# Editing a minibinder against a DUF4351 protein

The surface this binder covers is largely helical. It begins with a polar patch of glutamines and an arginine, passes over small residues, and reaches an aromatic cluster bordered by more arginines. It belongs to a DUF4351 domain-containing protein from Rosistilla oblonga.

Target sequence: MPTIAEEWKEEGRQEGRQEGRQEGAMIGQVLAYQQFLGRPTSGEEALLAMESGELRALFQQLDAEFRKLRR

Starting binder: SEEEQEEIKDYKEDIQGNIDNIKLLIDYLQDKIDDSKDPDSDKGKKKRKKIKKLEKKADKIEKKAKKSKDLKELQELLAAAIEIIKELVDIHN

Folding the sequences together gives this model.
Amino acid sequence: MPTIAEEWKEEGRQEGRQEGRQEGAMIGQVLAYQQFLGRPTSGEEALLAMESGELRALFQQLDAEFRKLRR
Amino acid sequence: SEEEQEEIKDYKEDIQGNIDNIKLLIDYLQDKIDDSKDPDSDKGKKKRKKIKKLEKKADKIEKKAKKSKDLKELQELLAAAIEIIKELVDIHN
């Protein structure tokens, strides 16, 4: 029934697919790092609402912190 | 097509990013099991066996992604890599 989801696919088919894929691929990594670092986890919905640059910055921060634990 | 080749490149980059993440998480989990109070317990042995299985699966995904020219295959490989990360989180708790 989500008519909005169907409209989204129709209007942003080529452009939205590439951006949606990048966010999905990174969101899982962010959540995993938050769990492994013992941090409060963001909700998946909250991460989906972030701008791509903001999400990437969060990922890079968590990635750098995790690599320090690895030594 | 140029658009299709660019999309293939993007998928390969995303898959490699997830594979790199998987390798870091696996290394961390193995160290934590080795440093635990009961590294040879039944629970620790089960975790090592699962982690080894996921590591082999990640290696296969990485090799297939590097060779692939098929967008559908790359989409499936990315989904599989994302699932491995979720399984590693489950092992961590």

The 93-residue binder meets the target with its first and third helices. Every structure and outcome here is computed, so anything said about binding is a prediction and not a measurement. Each step edits the baseline, the best design so far, and is compared with it.

## Step 1: D10→N + G17→S

The pair ranks better and becomes the baseline. In the binder's first helix, D10 hydrogen-bonds to target Q18 and forms a salt bridge with R21, whereas N10 only grazes them. G17 hardly reaches target Q29, but S17 hydrogen-bonds to it. That bond, and replacing a flexible glycine within a helix, may outweigh the lost contacts, though neither edit is tested alone.

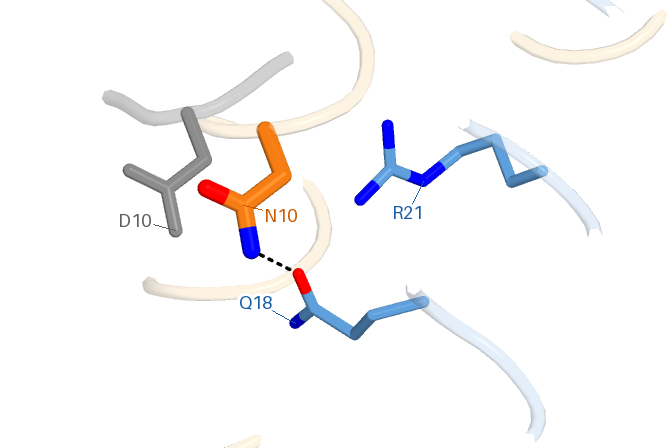
D10→N beside target Q18 and R21, with the old side chain gray, the new one orange and target residues blue. The close-ups each come from a single predicted structure, whose polar contacts are dashed; some don't hold up in repeat predictions, and the text doesn't count them.

## Step 2: N10→P + L24→A

This design ranks far worse. Binder L24 lies against target F66, R67 and R70, and the shorter alanine keeps only F66. P10 makes as little contact as N10, but proline lacks the backbone NH that a helix uses. Lost packing, helix strain or both could be responsible.

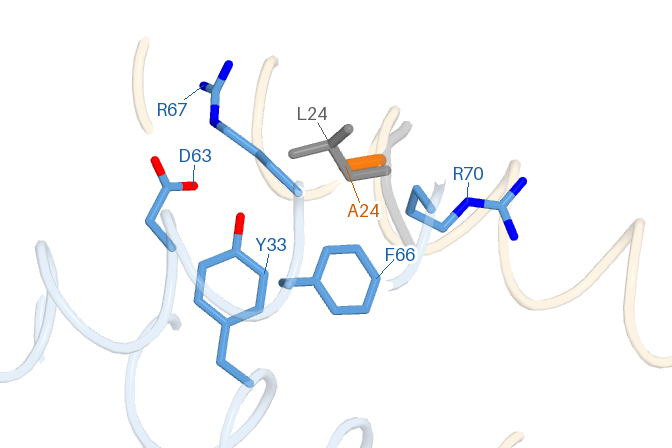
L24→A near target F66, R67 and R70.

## Step 3: E3→V + Y28→Q + H92→F

The calculation strongly disfavors these edits and cannot place the binder reliably, so the new contacts are unknown. In the baseline, binder E3 has no stable contact, Y28 rests on target F36 and F66, and H92 in the third helix meets F36. Removing the Y28 ring from between phenylalanines is a plausible but unproven cause.

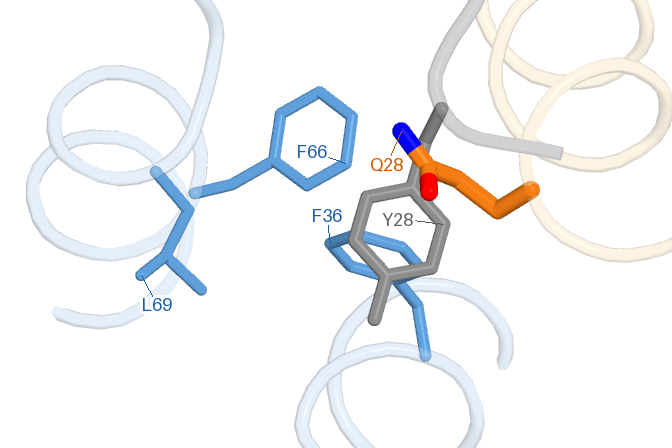
Y28→Q near target F36 and F66.

## Step 4: N10→G + N21→L + L24→Y

The trio ranks far worse, with no trustworthy binding arrangement. Binder N21 sits against target Q29 and hydrogen-bonds to Y33, a bond that leucine's side chain cannot make. Tyrosine adds bulk where L24 meets target F66, and glycine may loosen the helix. Their effects cannot be separated.

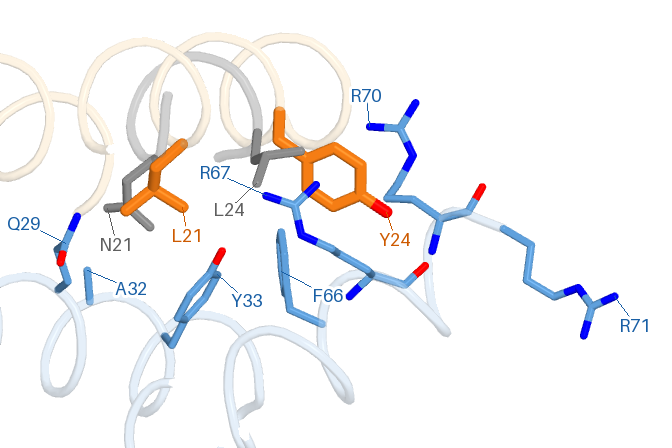
N21→L + L24→Y near target Q29, Y33, F66 and R70.

## Step 5: N18→D

Alone, this edit ranks far worse. Binder N18 hydrogen-bonds to the backbone of target A25 and lies against Q29; D18 hydrogen-bonds to Q29 instead. Binder D14 also loses its packing on A25, and N93 its bond to target Q35. Aspartate has asparagine's shape but lacks its donor group, and burying a charge here is probably costly.

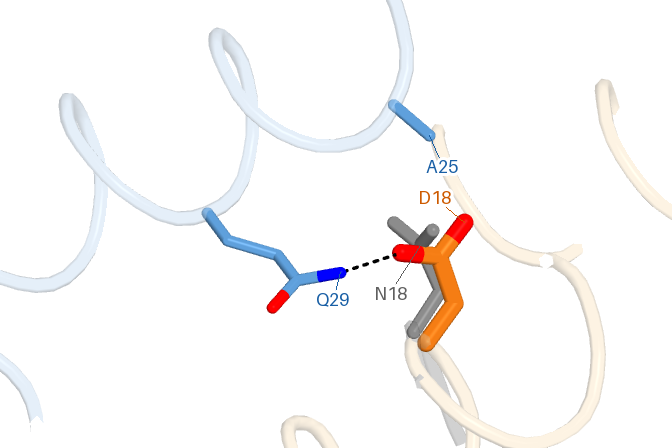
N18→D beside target A25 and Q29.

## Step 6: L25→A + D27→S

These edits are strongly disfavored, and the modelled complex becomes uncertain. Binder L25 nestles among target Y33, F36 and F66, while D27 forms a salt bridge with R70. Alanine would fill less of the aromatic cluster and serine has no charge to offer, so either could explain the drop.

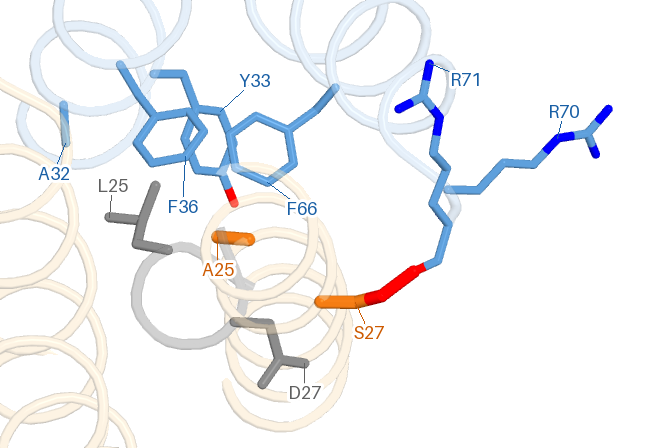
L25→A + D27→S near target Y33, F36, F66 and R70.

## Step 7: D14→E + Y28→Q + L78→M

The result ranks far worse, again without a dependable placement. In the baseline, binder D14 pairs with target R21 and touches A25, and L78 in the third helix leans on both. Their replacements are conservative, while Y28→Q removes an aromatic ring. Its presence in step 3 as well adds suspicion without isolating it.

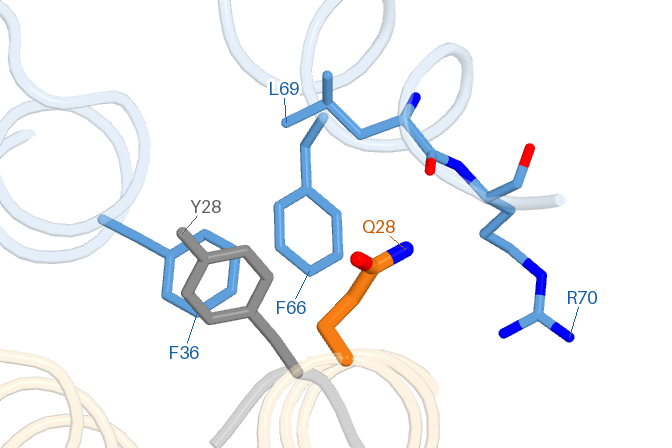
Y28→Q near target F36, F66 and R70.

## Step 8: Y11→R + D14→N

The calculation disfavors this pair. Binder Y11 lies against target R21, but R11 finds no lasting partner. N14 gives up the R21 salt bridge and A25 packing, only brushing Q22. Binder N18 loses its bond to the A25 backbone, although I82 gains packing on A25 and the S17 backbone bonds to Q29. Making the binder more positive opposite an arginine probably hurts.

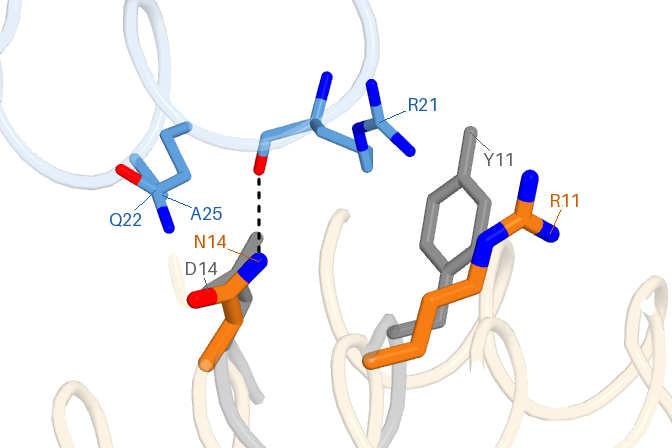
Y11→R + D14→N near target R21, Q22 and A25.

## Step 9: N21→T

This edit ranks better and joins the baseline. Binder N21 packs against target Q29 and hydrogen-bonds to Y33; T21 does both with each, plausibly because it offers a hydroxyl and a methyl in a compact side chain.

The surroundings shift too. The binder's S17 backbone bonds to Q29, and Y28 and D31 engage target R70 as L24 leaves it. Binder D14 and N18 lose their A25 contacts, so the N18 bond to that backbone is evidently dispensable.

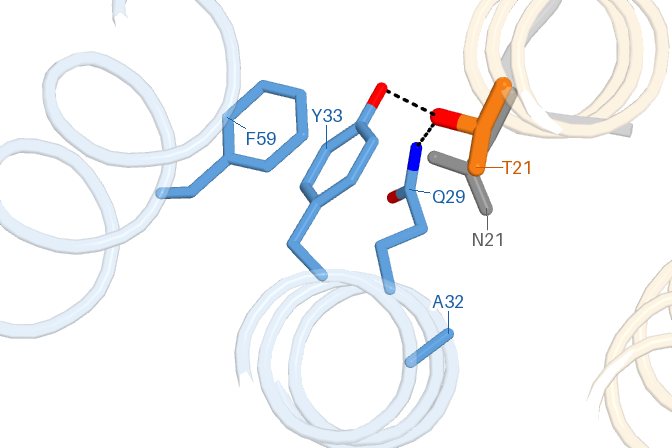
N21→T beside target Q29 and Y33.

## Step 10: E7→V + L25→F

Together these rank far worse. Binder E7 only skims target R21, and V7 only skims Q18. F25 keeps leucine's aromatic partners and adds target A32. Binder D14 gains packing on Q22 and V89 on F36, but T21 loses its packing on Q29. The larger ring may disturb the fit, though the lost negative charge could also matter.

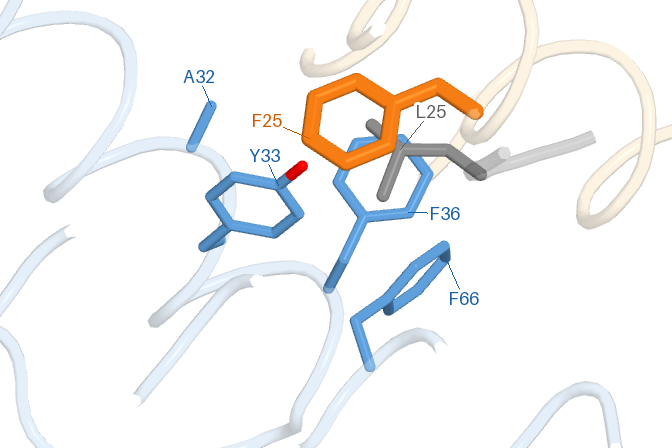
L25→F among target A32, Y33, F36 and F66.

## Step 11: H92→L

The ranking is about the same, and the edit is not kept. Near the end of the binder's third helix, leucine retains histidine's contact with target F36 and adds Q35. This position does not seem to need a ring.

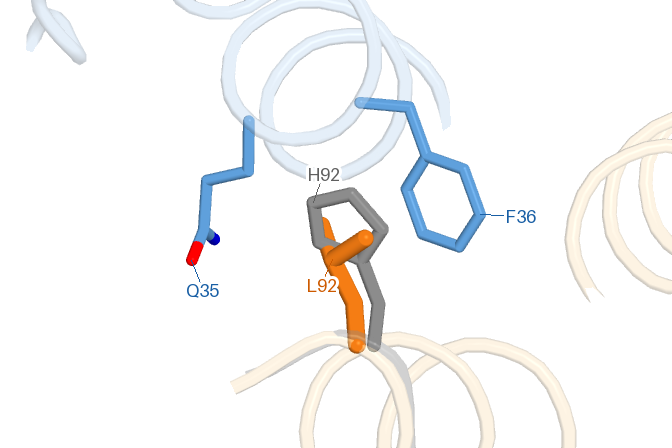
H92→L beside target Q35 and F36.

## Step 12: E83→Q

The calculation is essentially indifferent, so the baseline stands. Neither residue at this position in the binder's third helix holds a contact with the target, which may be why the charge matters little.

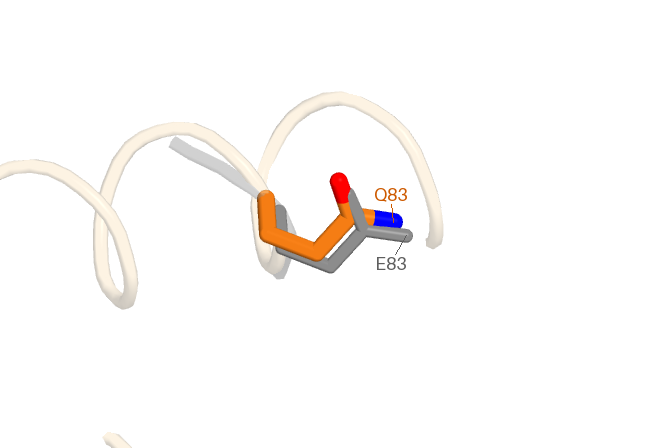
E83→Q, with no target residue close enough to show.

## Step 13: L88→A

This design ranks about level with the baseline and is set aside. Binder L88 and A88 both merely graze target F36, so there is little interface packing to lose.

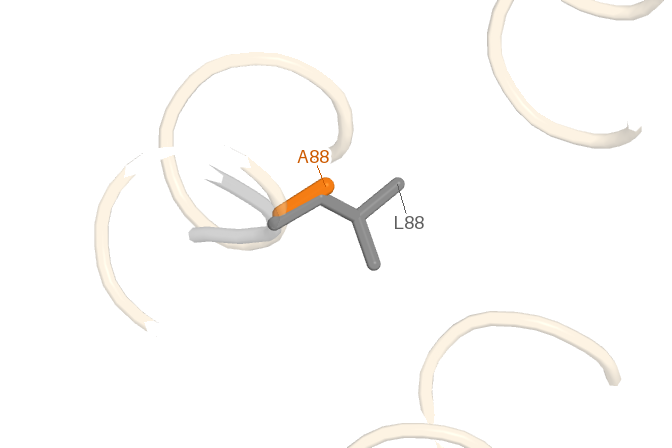
L88→A, with no target residue near enough to draw.

## Step 14: L25→I

The swap ranks worse. Binder I25 still meets target F36 and F66 but loses Y33. Isoleucine is the same size as leucine and branches closer to the backbone, suggesting that this site is sensitive to shape as well as hydrophobicity.

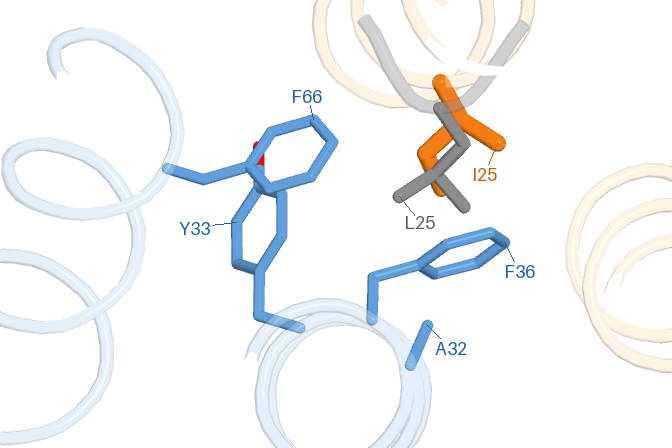
L25→I among target Y33, F36 and F66.

## Step 15: D14→Q

The ranking scarcely moves, and D14 stays. Glutamine trades the binder's salt bridge with target R21 for packing against Q22 and A25. That bridge appears replaceable.

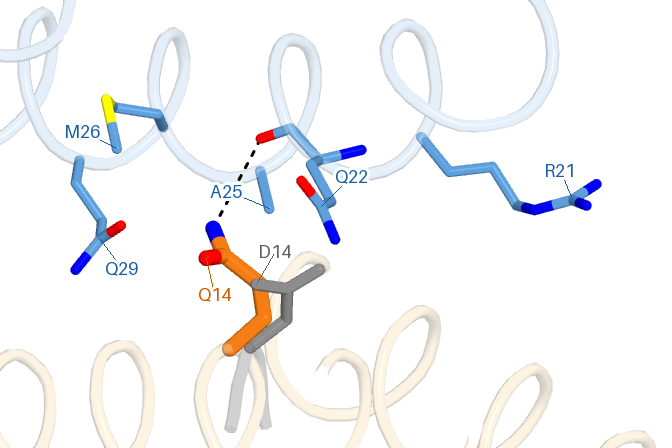
D14→Q near target R21, Q22 and A25.

## Step 16: Y11→S + L25→M

This combination is disfavored. Binder S11 loses tyrosine's packing on target R21 and only brushes Q18 and Q22. M25 keeps the aromatic contacts and adds A32, while binder T21 loses its packing on Q29, as it did alongside F25. Reaching farther may unsettle the neighbors, but the position 11 edit could equally be responsible.

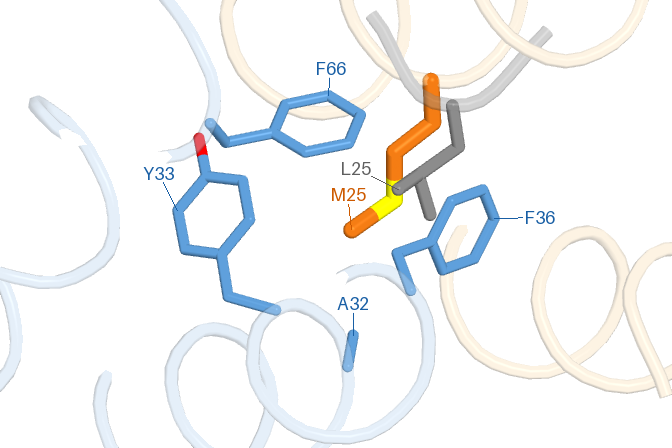
L25→M among target A32, Y33, F36 and F66.

## Step 17: Y11→D + D14→S + R48→L

The calculation favors this set, and it is carried forward. Binder D11 replaces tyrosine's packing on target R21 with a salt bridge, while S14 gives up its own bridge and lightly touches Q22 and A25. The acid facing R21 thus moves by one helical turn. Binder N18 gains a hydrogen bond to target Q29, and Q75 settles against R21. Position 48, in the second helix, has no stable target contact before or after. The relocated charge may help, but no edit can take the credit alone.

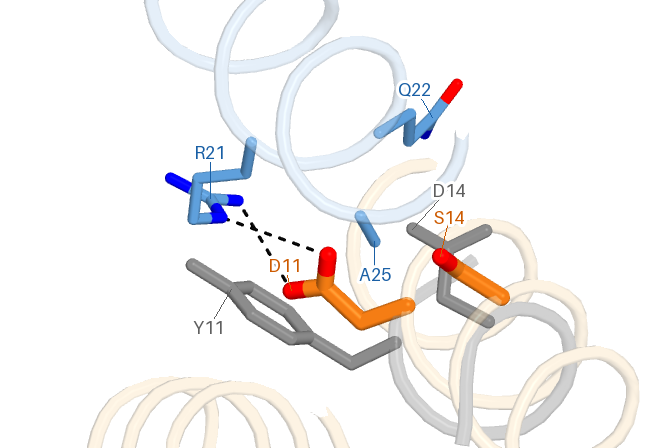
Y11→D + D14→S near target R21, Q22 and A25.

## The resulting design

The best design carries D10→N + Y11→D + D14→S + G17→S + N21→T + R48→L. It ranks far better than the start, and its interface is predicted with confidence.

Final binder: SEEEQEEIKNDKESIQSNIDTIKLLIDYLQDKIDDSKDPDSDKGKKKLKKIKKLEKKADKIEKKAKKSKDLKELQELLAAAIEIIKELVDIHN

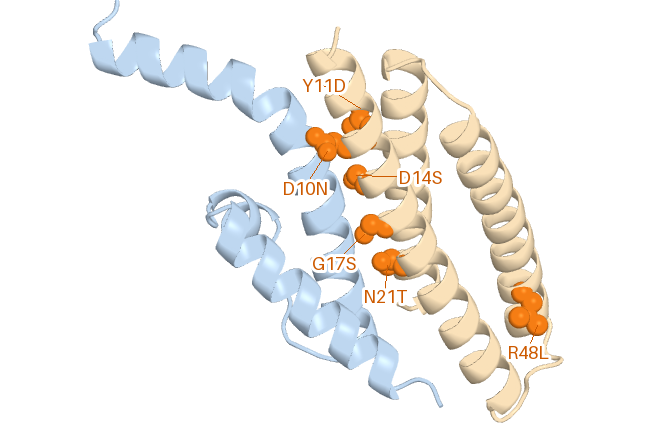
The final complex, with the target pale blue, the binder pale orange and side chains that differ from the start as orange spheres.

## What this target wants

At the target's Y33, F36 and F66 cluster, the predictions favor well-fitted hydrophobic side chains: binder L24, L25 and Y28, supported by L29 and H92. Leucine is the preferred residue among those tried at position 25, where even isoleucine ranks worse. Designs that replace L24 or Y28 also rank lower, though always with other edits present.

Around target Q29, the calculation favors small, neutral hydrogen-bonding residues: binder S17, N18 and T21, the last also bonding to Y33. The evidence from single edits supports threonine at 21 and warns against aspartate at 18.

The target's arginines pair with acids in the final model, R21 with binder E7 and D11, and R70 with D27. The partner for R21 can move, but making that part of the binder more positive appears unfavorable, as may proline or glycine in the first helix. From the third helix, binder L78 and I82 cover target A25, and V89 covers A32, while the edits tried at positions 83, 88 and 92 make little predicted difference.